Mutations in a minibinder against a Clostridia methyltransferase

Target, methylated-DNA--[protein]-cysteine S-methyltransferase from a Clostridia bacterium: MYYSIWHTEFGWMGALGDEQGLAYIVLPKSAEAEVFEILKRHATTDRLEEKPSLFADLIREINCYFQGAAFDFTRFKLQWQLVTPYRQKVLRKAMEIPYGETRTYKWLAEAVGNPKGSRSVGQAMANNPWPIVVPCHRVIGTGGKLTGFGGGLALKERLLALEAGQSK

Starting minibinder, 79 residues: QVSREYWYELFMEVMKELKQLIKKAKSKEKRRALNKIRRKFRDELNKYGKNLTEKQFKRFKKRLRRELRREIRRFRRSQ

A model of the two together, with the target as the first chain:
């Protein structure tokens, strides 16, 4: 299994994957070593080899995204088999939320045919293996409440501000 | 369609130039005005700068750079 770690203006990020697609994305952290430890924990094999060339397009688009580029990221192949069929359904629906827009957990629960399942949808968002590429940060609580984000609420707020064109 | 590489290059050129001007700005008012310009060009690049032929992209790029220089000059004259 391959990985890359790169620096962004939001911090150190990492990606994990192979020829079958992306297995995991690490949201920005303050230290490169922290990113590597997270990648190791999510590796599905004992062998982890650095291969930046495999992630070159992803790295470039994420760096542009942090500068305000509006990508849908649908070009990147994801290892969907790593999540349950229910979570696949929820995450695919979340990918339909346009850049600069948000939806509620209730909306997402209803959209996947589970109208009483806002908590289970929130768990799917919090455990999203591919943050940014699958835009879980665009799913918010009622009244604009920020919950259920694996990278912390401060980062979620920054990503939403970025997409709104606000300098924070 | 034009290569994504050319779009990335133009986008980063424009955003980085405006970011440097914002960083050097001495007042909150100046930073707000420059951020408004940055948002305008960000939105234009996101909306119109993709899915173009090579010929269309060259025209777009030339026009966008001219507009950027004009907006920066207008900002400087108003300060």
């Amino acid at each position: 299994m391959y990985y890359s770690i790169w620096h962004t203006e939001f911090g150190w990020m990492g990606a994990l994957g192979d020829e079958q697609g992306l297995a995991y994305i690490v949201l920005p952290k303050s230290a490169e070593a922290e990113v590597f430890e997270i990648l190791k924990r999510h590796a599905t094999t004992d062998r982890l080899e650095e291969k930046p060339s495999l992630f070159a397009d992803l790295i470039r688009e994420i760096n542009c995204y942090f500068q305000g580029a509006a990508f849908d990221f649908t070009r990147f192949k994801l290892q969907w088999q790593l999540v349950t069929p229910y979570r696949q359904k929820v995450l695919r629906k979340a990918m339909e939320i346009p850049y600069g827009e948000t939806r509620t957990y209730k909306w997402l629960a209803e959209a996947v045919g589970n109208p009483k399942g806002s908590r289970s949808v929130g768990q799917a968002m919090a455990n999203n293996p591919w943050p940014i590429v699958v835009p879980c940060h665009r799913v918010i609580g009622t009244g604009g409440k920020l919950t259920g984000f694996g990278g912390g609420l401060a980062l979620k707020e920054r990503l939403l501000a970025l997409e709104a064109g606000q300098s924070k | 369609q034009v290569s994504r590489e050319y779009w990335y290059e133009l986008f980063m050129e424009v955003m980085k130039e405006l970011k440097q001007l914002i960083k050097k700005a001495k007042s909150k008012e100046k930073r707000r005005a420059l951020n408004k310009i940055r948002r305008k060009f960000r939105d234009e690049l996101n909306k119109y700068g993709k899915n173009l032929t090579e010929k269309q992209f060259k025209r777009f790029k030339k026009r966008l750079r001219r507009e950027l220089r004009r907006e920066i000059r207008r900002f400087r004259r108003s300060q």

The site centred on the target's helical residues R60, E61, C64 and Q67 and the following loop, G68 to F71. Target E9, R75 and the stretch from L162 to S167 also bordered the binder, which engaged through its first two helices and a loop residue. All structures and outcomes here reflect how a predictive model saw the interface, and none was measured at the bench.

The first design changed R to K at position 4 and M to R at position 12, both in helix 1. R4 had formed a salt bridge with target E61 and lain against target R75, while M12 had covered target C64 and Q67. The design ranked far lower than the start. K4 made no salt bridge, and R12 left Q67 for a place beside target R60. Binder M15 and R38 also let go of Q67. Lost attraction and new repulsion may both have contributed.

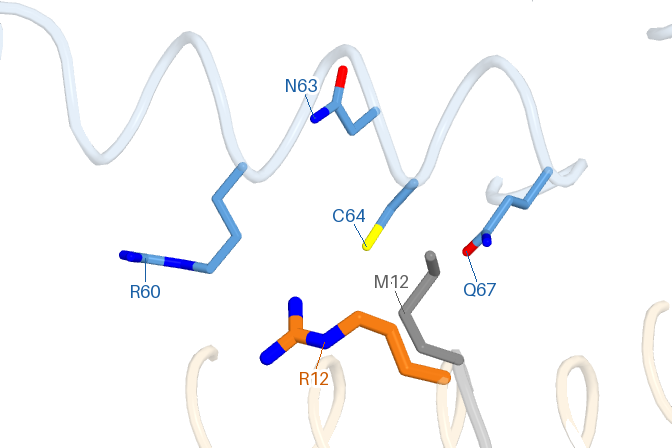
M to R at position 12, with the old side chain in gray, the new one in orange and target R60, N63, C64 and Q67 in blue. Dashes in these pictures mark polar contacts in a single prediction; a bond that most other predictions lack is treated as absent in the text.

Again from the start, helix 1 received Y to W at position 8 and K to L at position 16. Y8 had rested on target R60, E61, C64 and F71 and hydrogen-bonded to E61 and R75, whereas K16 had no consistent partner. The modelled interface improved, and this became the working design. W8 lay against target D57, R60, E61 and C64 without those hydrogen bonds, and L16 met target Q67. Added packing was a plausible cause, though this design could not separate the mutations.

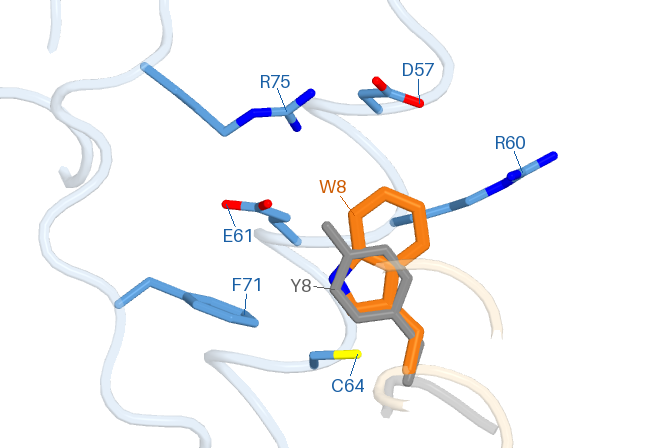
Y to W at position 8, with target D57, R60, E61, C64, F71 and R75.

Next came R to E at position 4 with R to H at position 39, in helix 2. R4 had paired with target E61, and R39 had hydrogen-bonded to the backbone of target G165. The predicted effect was strongly negative. The binder could no longer be placed reliably, so no new contacts could be read. Glutamate may have repelled E61, but the histidine's share was unknown.

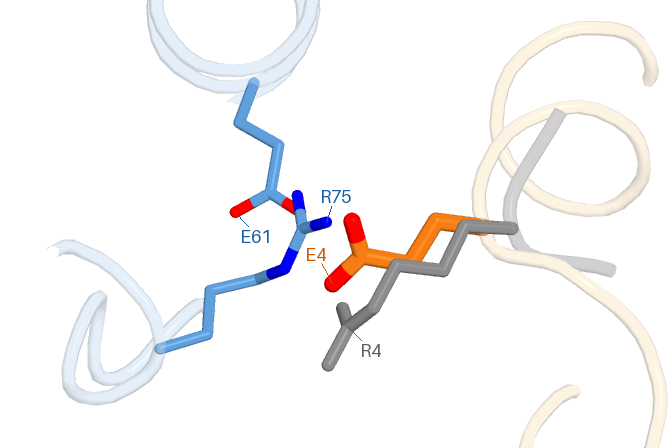
R to E at position 4, overlaid on the earlier pose beside target E61 and R75.

R to E at position 4 was then combined with F to Q at position 11. R4 had faced target E61, and F11, in helix 1, had covered target C64, Q67, G68 and A69. This design was expected to be a much weaker binder than the working design. Its position on the target was uncertain. Either reversing a charge or putting an amide on a largely nonpolar patch could have been responsible.

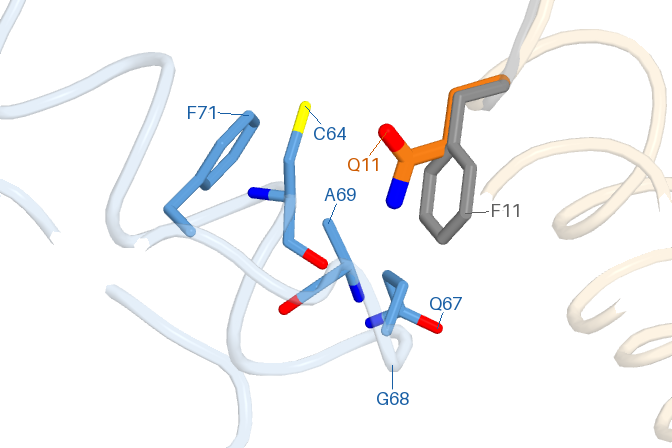
F to Q at position 11, overlaid on the earlier pose with target C64, Q67, G68, A69 and F71.

In helix 2, R to T at position 38 replaced a side chain that had hydrogen-bonded to target Q67. The modelled interface deteriorated sharply. T38 found no lasting partner, and binder F11, M15 and R42 lost contact with target C64, Q67 and L162, respectively. Threonine was probably too short to supply a link that steadied its neighbours.

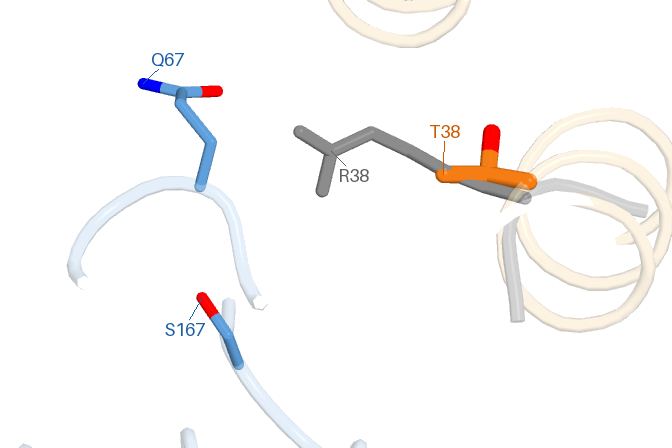
R to T at position 38, with target Q67 and S167.

K to V at position 50 altered the loop residue that had hydrogen-bonded to the backbone of target A70. The mutation was predicted to impair binding. V50 made no regular contact, although binder N35 gained a hydrogen bond to target S167. Valine's side chain cannot donate a hydrogen bond, which may explain the cost.

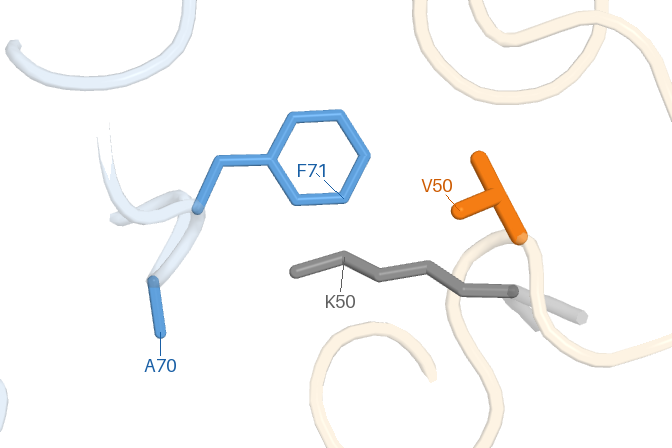
K to V at position 50, with target A70 and F71.

F to N at position 11 exchanged the ring lying on target C64, Q67, G68 and A69 for a small amide. The design ranked far lower. No dependable bound arrangement emerged, suggesting that a short polar group could not substitute for the broad hydrophobic face.

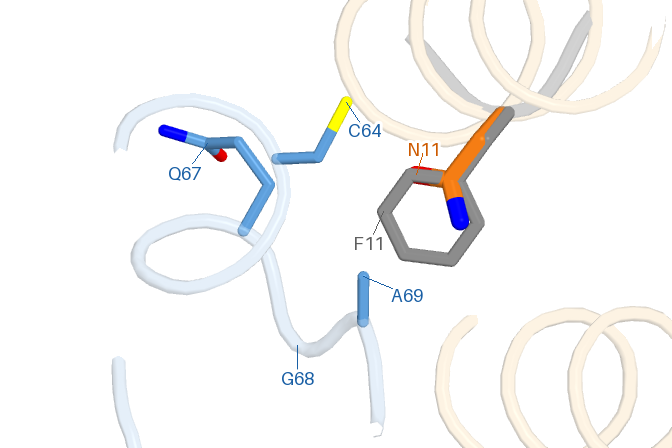
F to N at position 11, overlaid on the earlier pose with target C64, Q67, G68 and A69.

The next mutation was L to Y at position 16, where leucine had leaned on target Q67. Its predicted effect was strongly negative. Y16 only grazed Q67, binder F11 parted from target C64, and binder R42 lost its bond to target L162. The larger ring probably fitted poorly and disturbed how the helices sat.

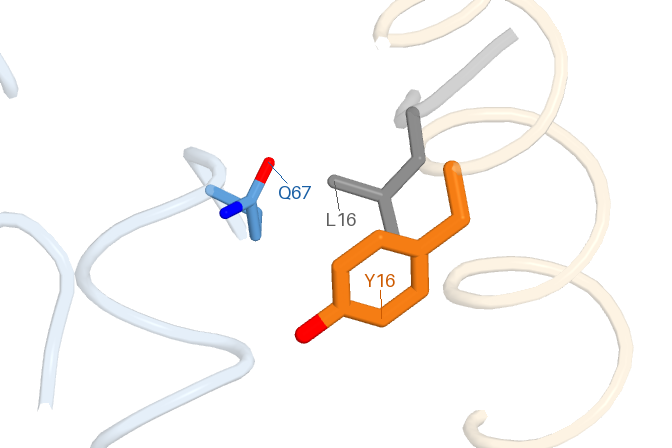
L to Y at position 16, with target Q67.

F to M at position 11 offered a flexible hydrophobic chain where the ring had spanned target C64, Q67, G68 and A69. A much weaker binder was expected. M11 reached C64 and A69 but missed Q67 and G68, so the patch seemed to need the ring's breadth as well as its hydrophobicity.

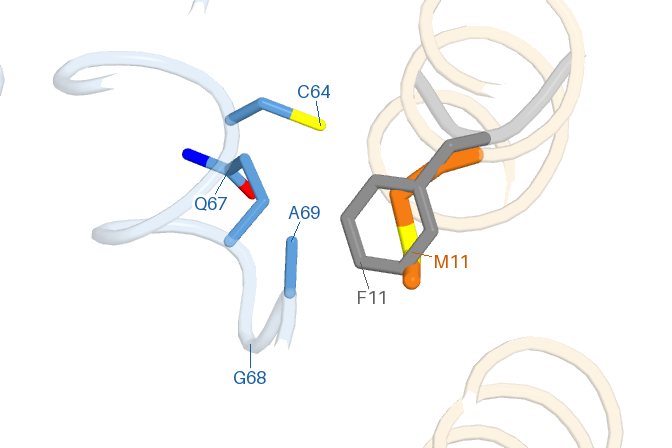
F to M at position 11, with target C64, Q67, G68 and A69.

Another design paired R to K at position 4 with L to I at position 16. R4 had touched target E61 and R75, and L16 target Q67. It ranked lower than the working design. I16 still met Q67, while K4 stayed against the positive R75 without bridging to E61. Lysine's shorter reach or isoleucine's branching near the backbone could have accounted for this.

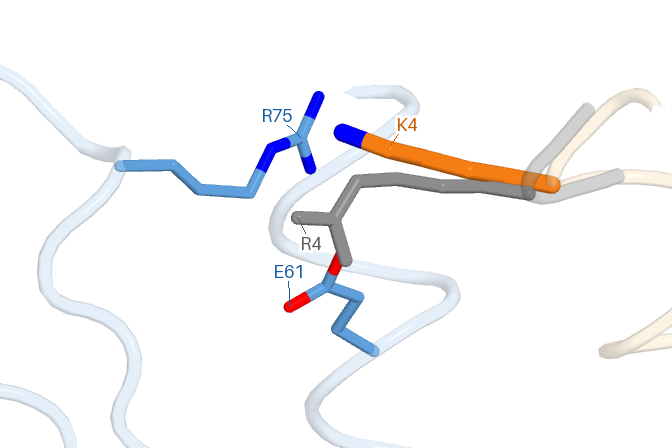
R to K at position 4, with target E61 and R75.

F to R at position 11 came with K to W at position 50. F11 had covered the patch around target C64 and A69, and K50 had bonded to the backbone of target A70. Together they were predicted to impair binding severely. The binder's placement was too uncertain to assign contacts. Burying a charge on that patch was a likely penalty, but the bulky tryptophan could also have mattered.

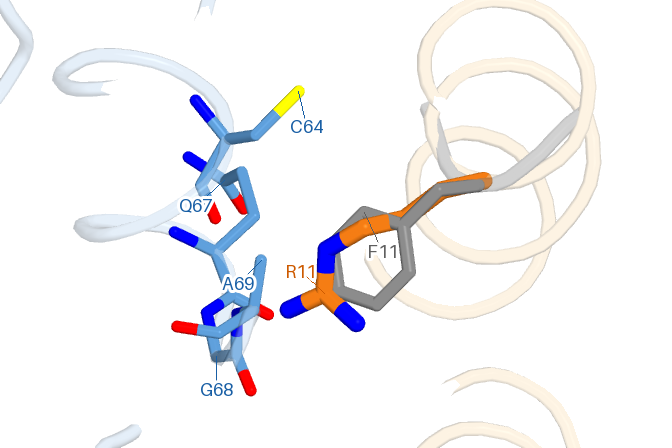
F to R at position 11, overlaid on the earlier pose with target C64, Q67, G68 and A69.

N to T at position 46 changed a helix 2 residue that had hydrogen-bonded to the backbone of target G68 and A70 and nestled against A69 and A70. The modelled interface deteriorated greatly. T46 held no stable contact, and binder R42 and K50 lost their bonds to the target backbone. The asparagine amide apparently had a reach and geometry that threonine lacked.

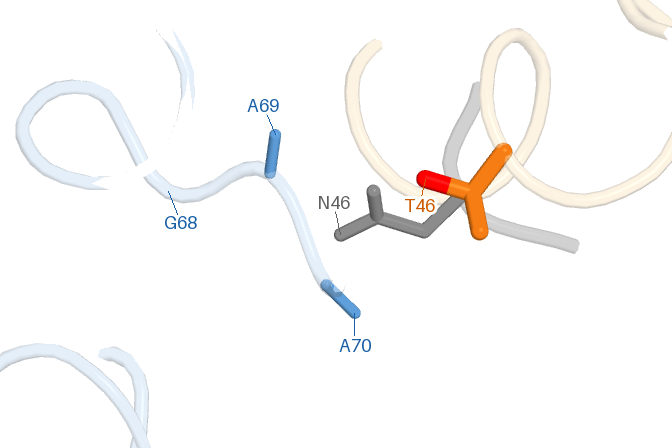
N to T at position 46, with target G68, A69 and A70.

In helix 1, K to Y at position 19 replaced a lysine that had formed a salt bridge with target E9 while near target K168. The design ranked far lower. With no trustworthy placement of the binder, the cause stayed open, though losing the attraction to E9 may have outweighed any relief from K168.

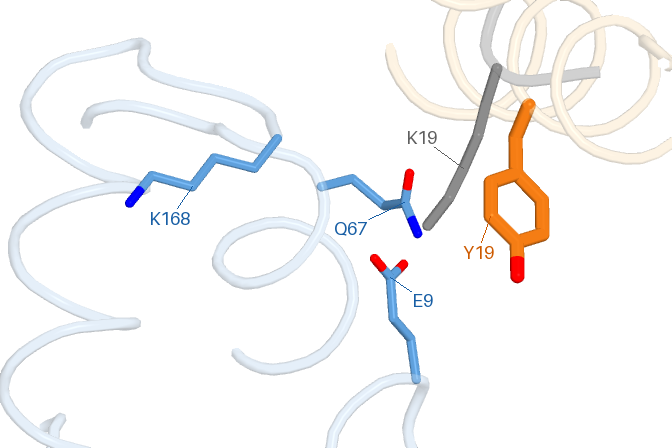
K to Y at position 19, overlaid on the earlier pose with target E9, Q67 and K168.

W to Y at position 8 brought back the starting residue while keeping L16. W8 had lain on target D57, R60, E61 and C64. The predicted effect was positive, and this became the working design. Y8 traded D57 for target F71 and again hydrogen-bonded to target E61 and R75, while binder N35 bonded to target S167. Tyrosine probably suited this spot because its ring packed while its hydroxyl engaged the charged neighbours.

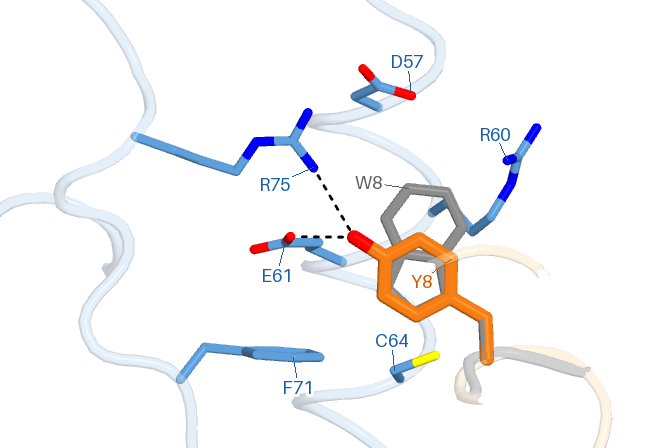
W to Y at position 8, with target D57, R60, E61, C64, F71 and R75.

On that background, M to Y at position 15 in helix 1 joined R to L at position 42 in helix 2. M15 had touched target Q67, and R42 had lain over target G68 and bonded to the backbone of target L162. The result was expected to be a much weaker binder. Y15 kept Q67 and hydrogen-bonded to target E9, but L42 merely brushed Q67. Binder R4 gained a salt bridge to target D72, while binder E5, Y8 and L16 lost links to target R60, R75 and Q67, respectively. The interface seemed to have shifted, and neither mutation could be singled out.

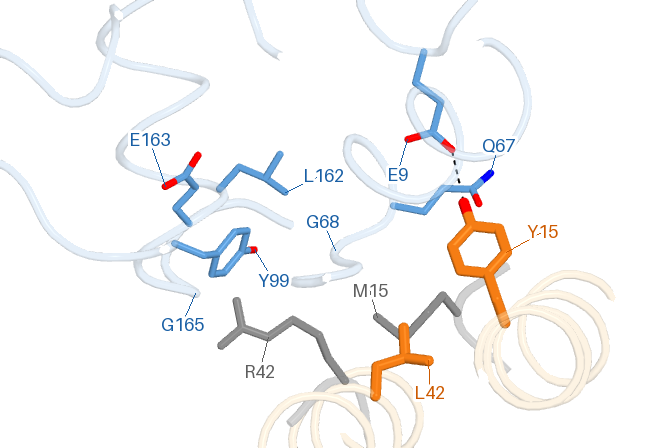
R to L at position 42 and M to Y at position 15, with target residues including E9, Q67, G68 and L162.

E to P at position 17 affected a helix 1 residue with no persistent target contact. It was predicted to impair binding greatly. P17 had no partner either, yet binder Y8, F11 and N35 lost their links to target R75, C64 and S167, respectively. Proline lacks the backbone amide hydrogen that a helix uses, so it probably distorted helix 1.

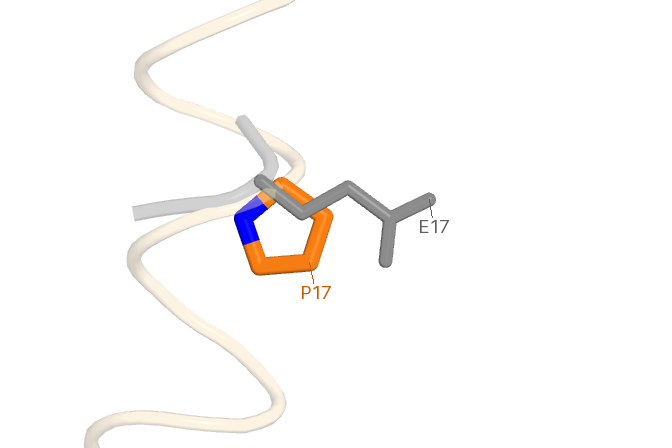
E to P at position 17, with no target residue near enough to draw.

N to R at position 35 lengthened a helix 2 side chain that had hydrogen-bonded to target S167. The ranking was essentially unchanged, and the mutation was not kept. R35 lay against target K168 instead, suggesting that this edge tolerated an exchange of contacts.

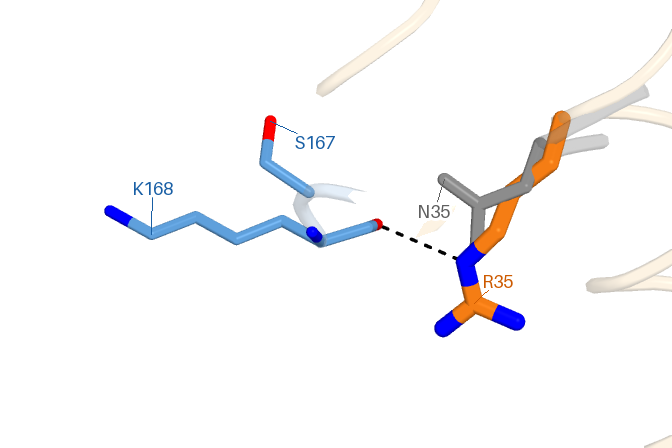
N to R at position 35, with target S167 and K168.

E to D at position 9 was paired with K to Q at position 50. The binder's own E9, in helix 1, had no regular partner, and K50 had bonded to the backbone of target A70. The predicted effect was about neutral, so the working design stood. D9 formed a salt bridge with target R60, Q50 only skimmed target F71, and binder M12 reached target N63. Gains and losses may have cancelled.

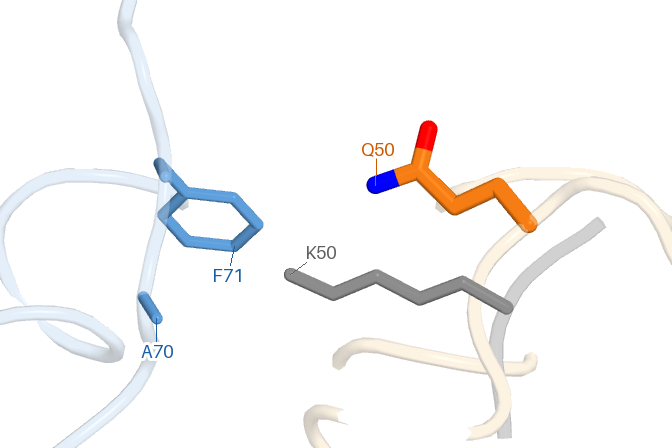
K to Q at position 50, with target A70 and F71.

The best design overall carried only K to L at position 16 and ranked far higher than the start, which isolated that leucine as the source of the predicted gain. Its interface was modelled with confidence.

Final sequence: QVSREYWYELFMEVMLELKQLIKKAKSKEKRRALNKIRRKFRDELNKYGKNLTEKQFKRFKKRLRRELRREIRRFRRSQ

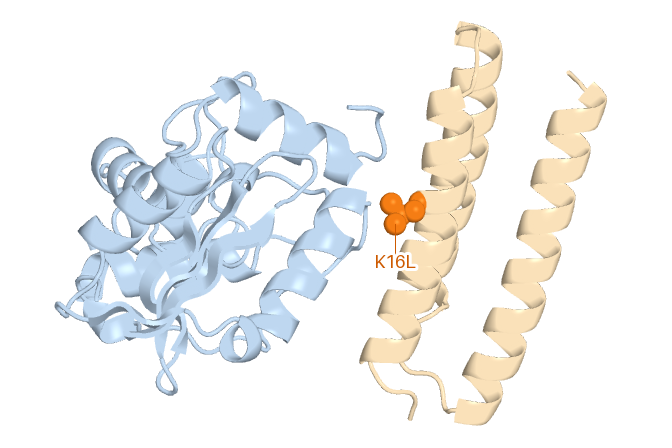
The final complex, with the target in pale blue, the binder in pale orange and the side chain that differs from the start as orange spheres.

Overall, the predictions favored a helix 1 that covered the target around C64, Q67 and A69 with closely fitting hydrophobic side chains: phenylalanine at 11 and leucine at 16, alongside W7, M12 and M15. Tyrosine was preferred to tryptophan at 8, facing target E61 and R75, and lysine to tyrosine at 19, facing target E9. Arginine at 4 was less certain, since it was never changed alone and its salt bridge was absent from the final model.

Beyond helix 1, the predictions favored polar side chains able to reach their hydrogen-bond partners: R38 for target Q67, N46 and K50 for the target's loop backbone, and possibly R42 for target L162. Binder position 35 appeared tolerant. They disfavored polar or narrower replacements for F11, tyrosine at 16, short branched residues at 38, 46 and 50, and proline within helix 1.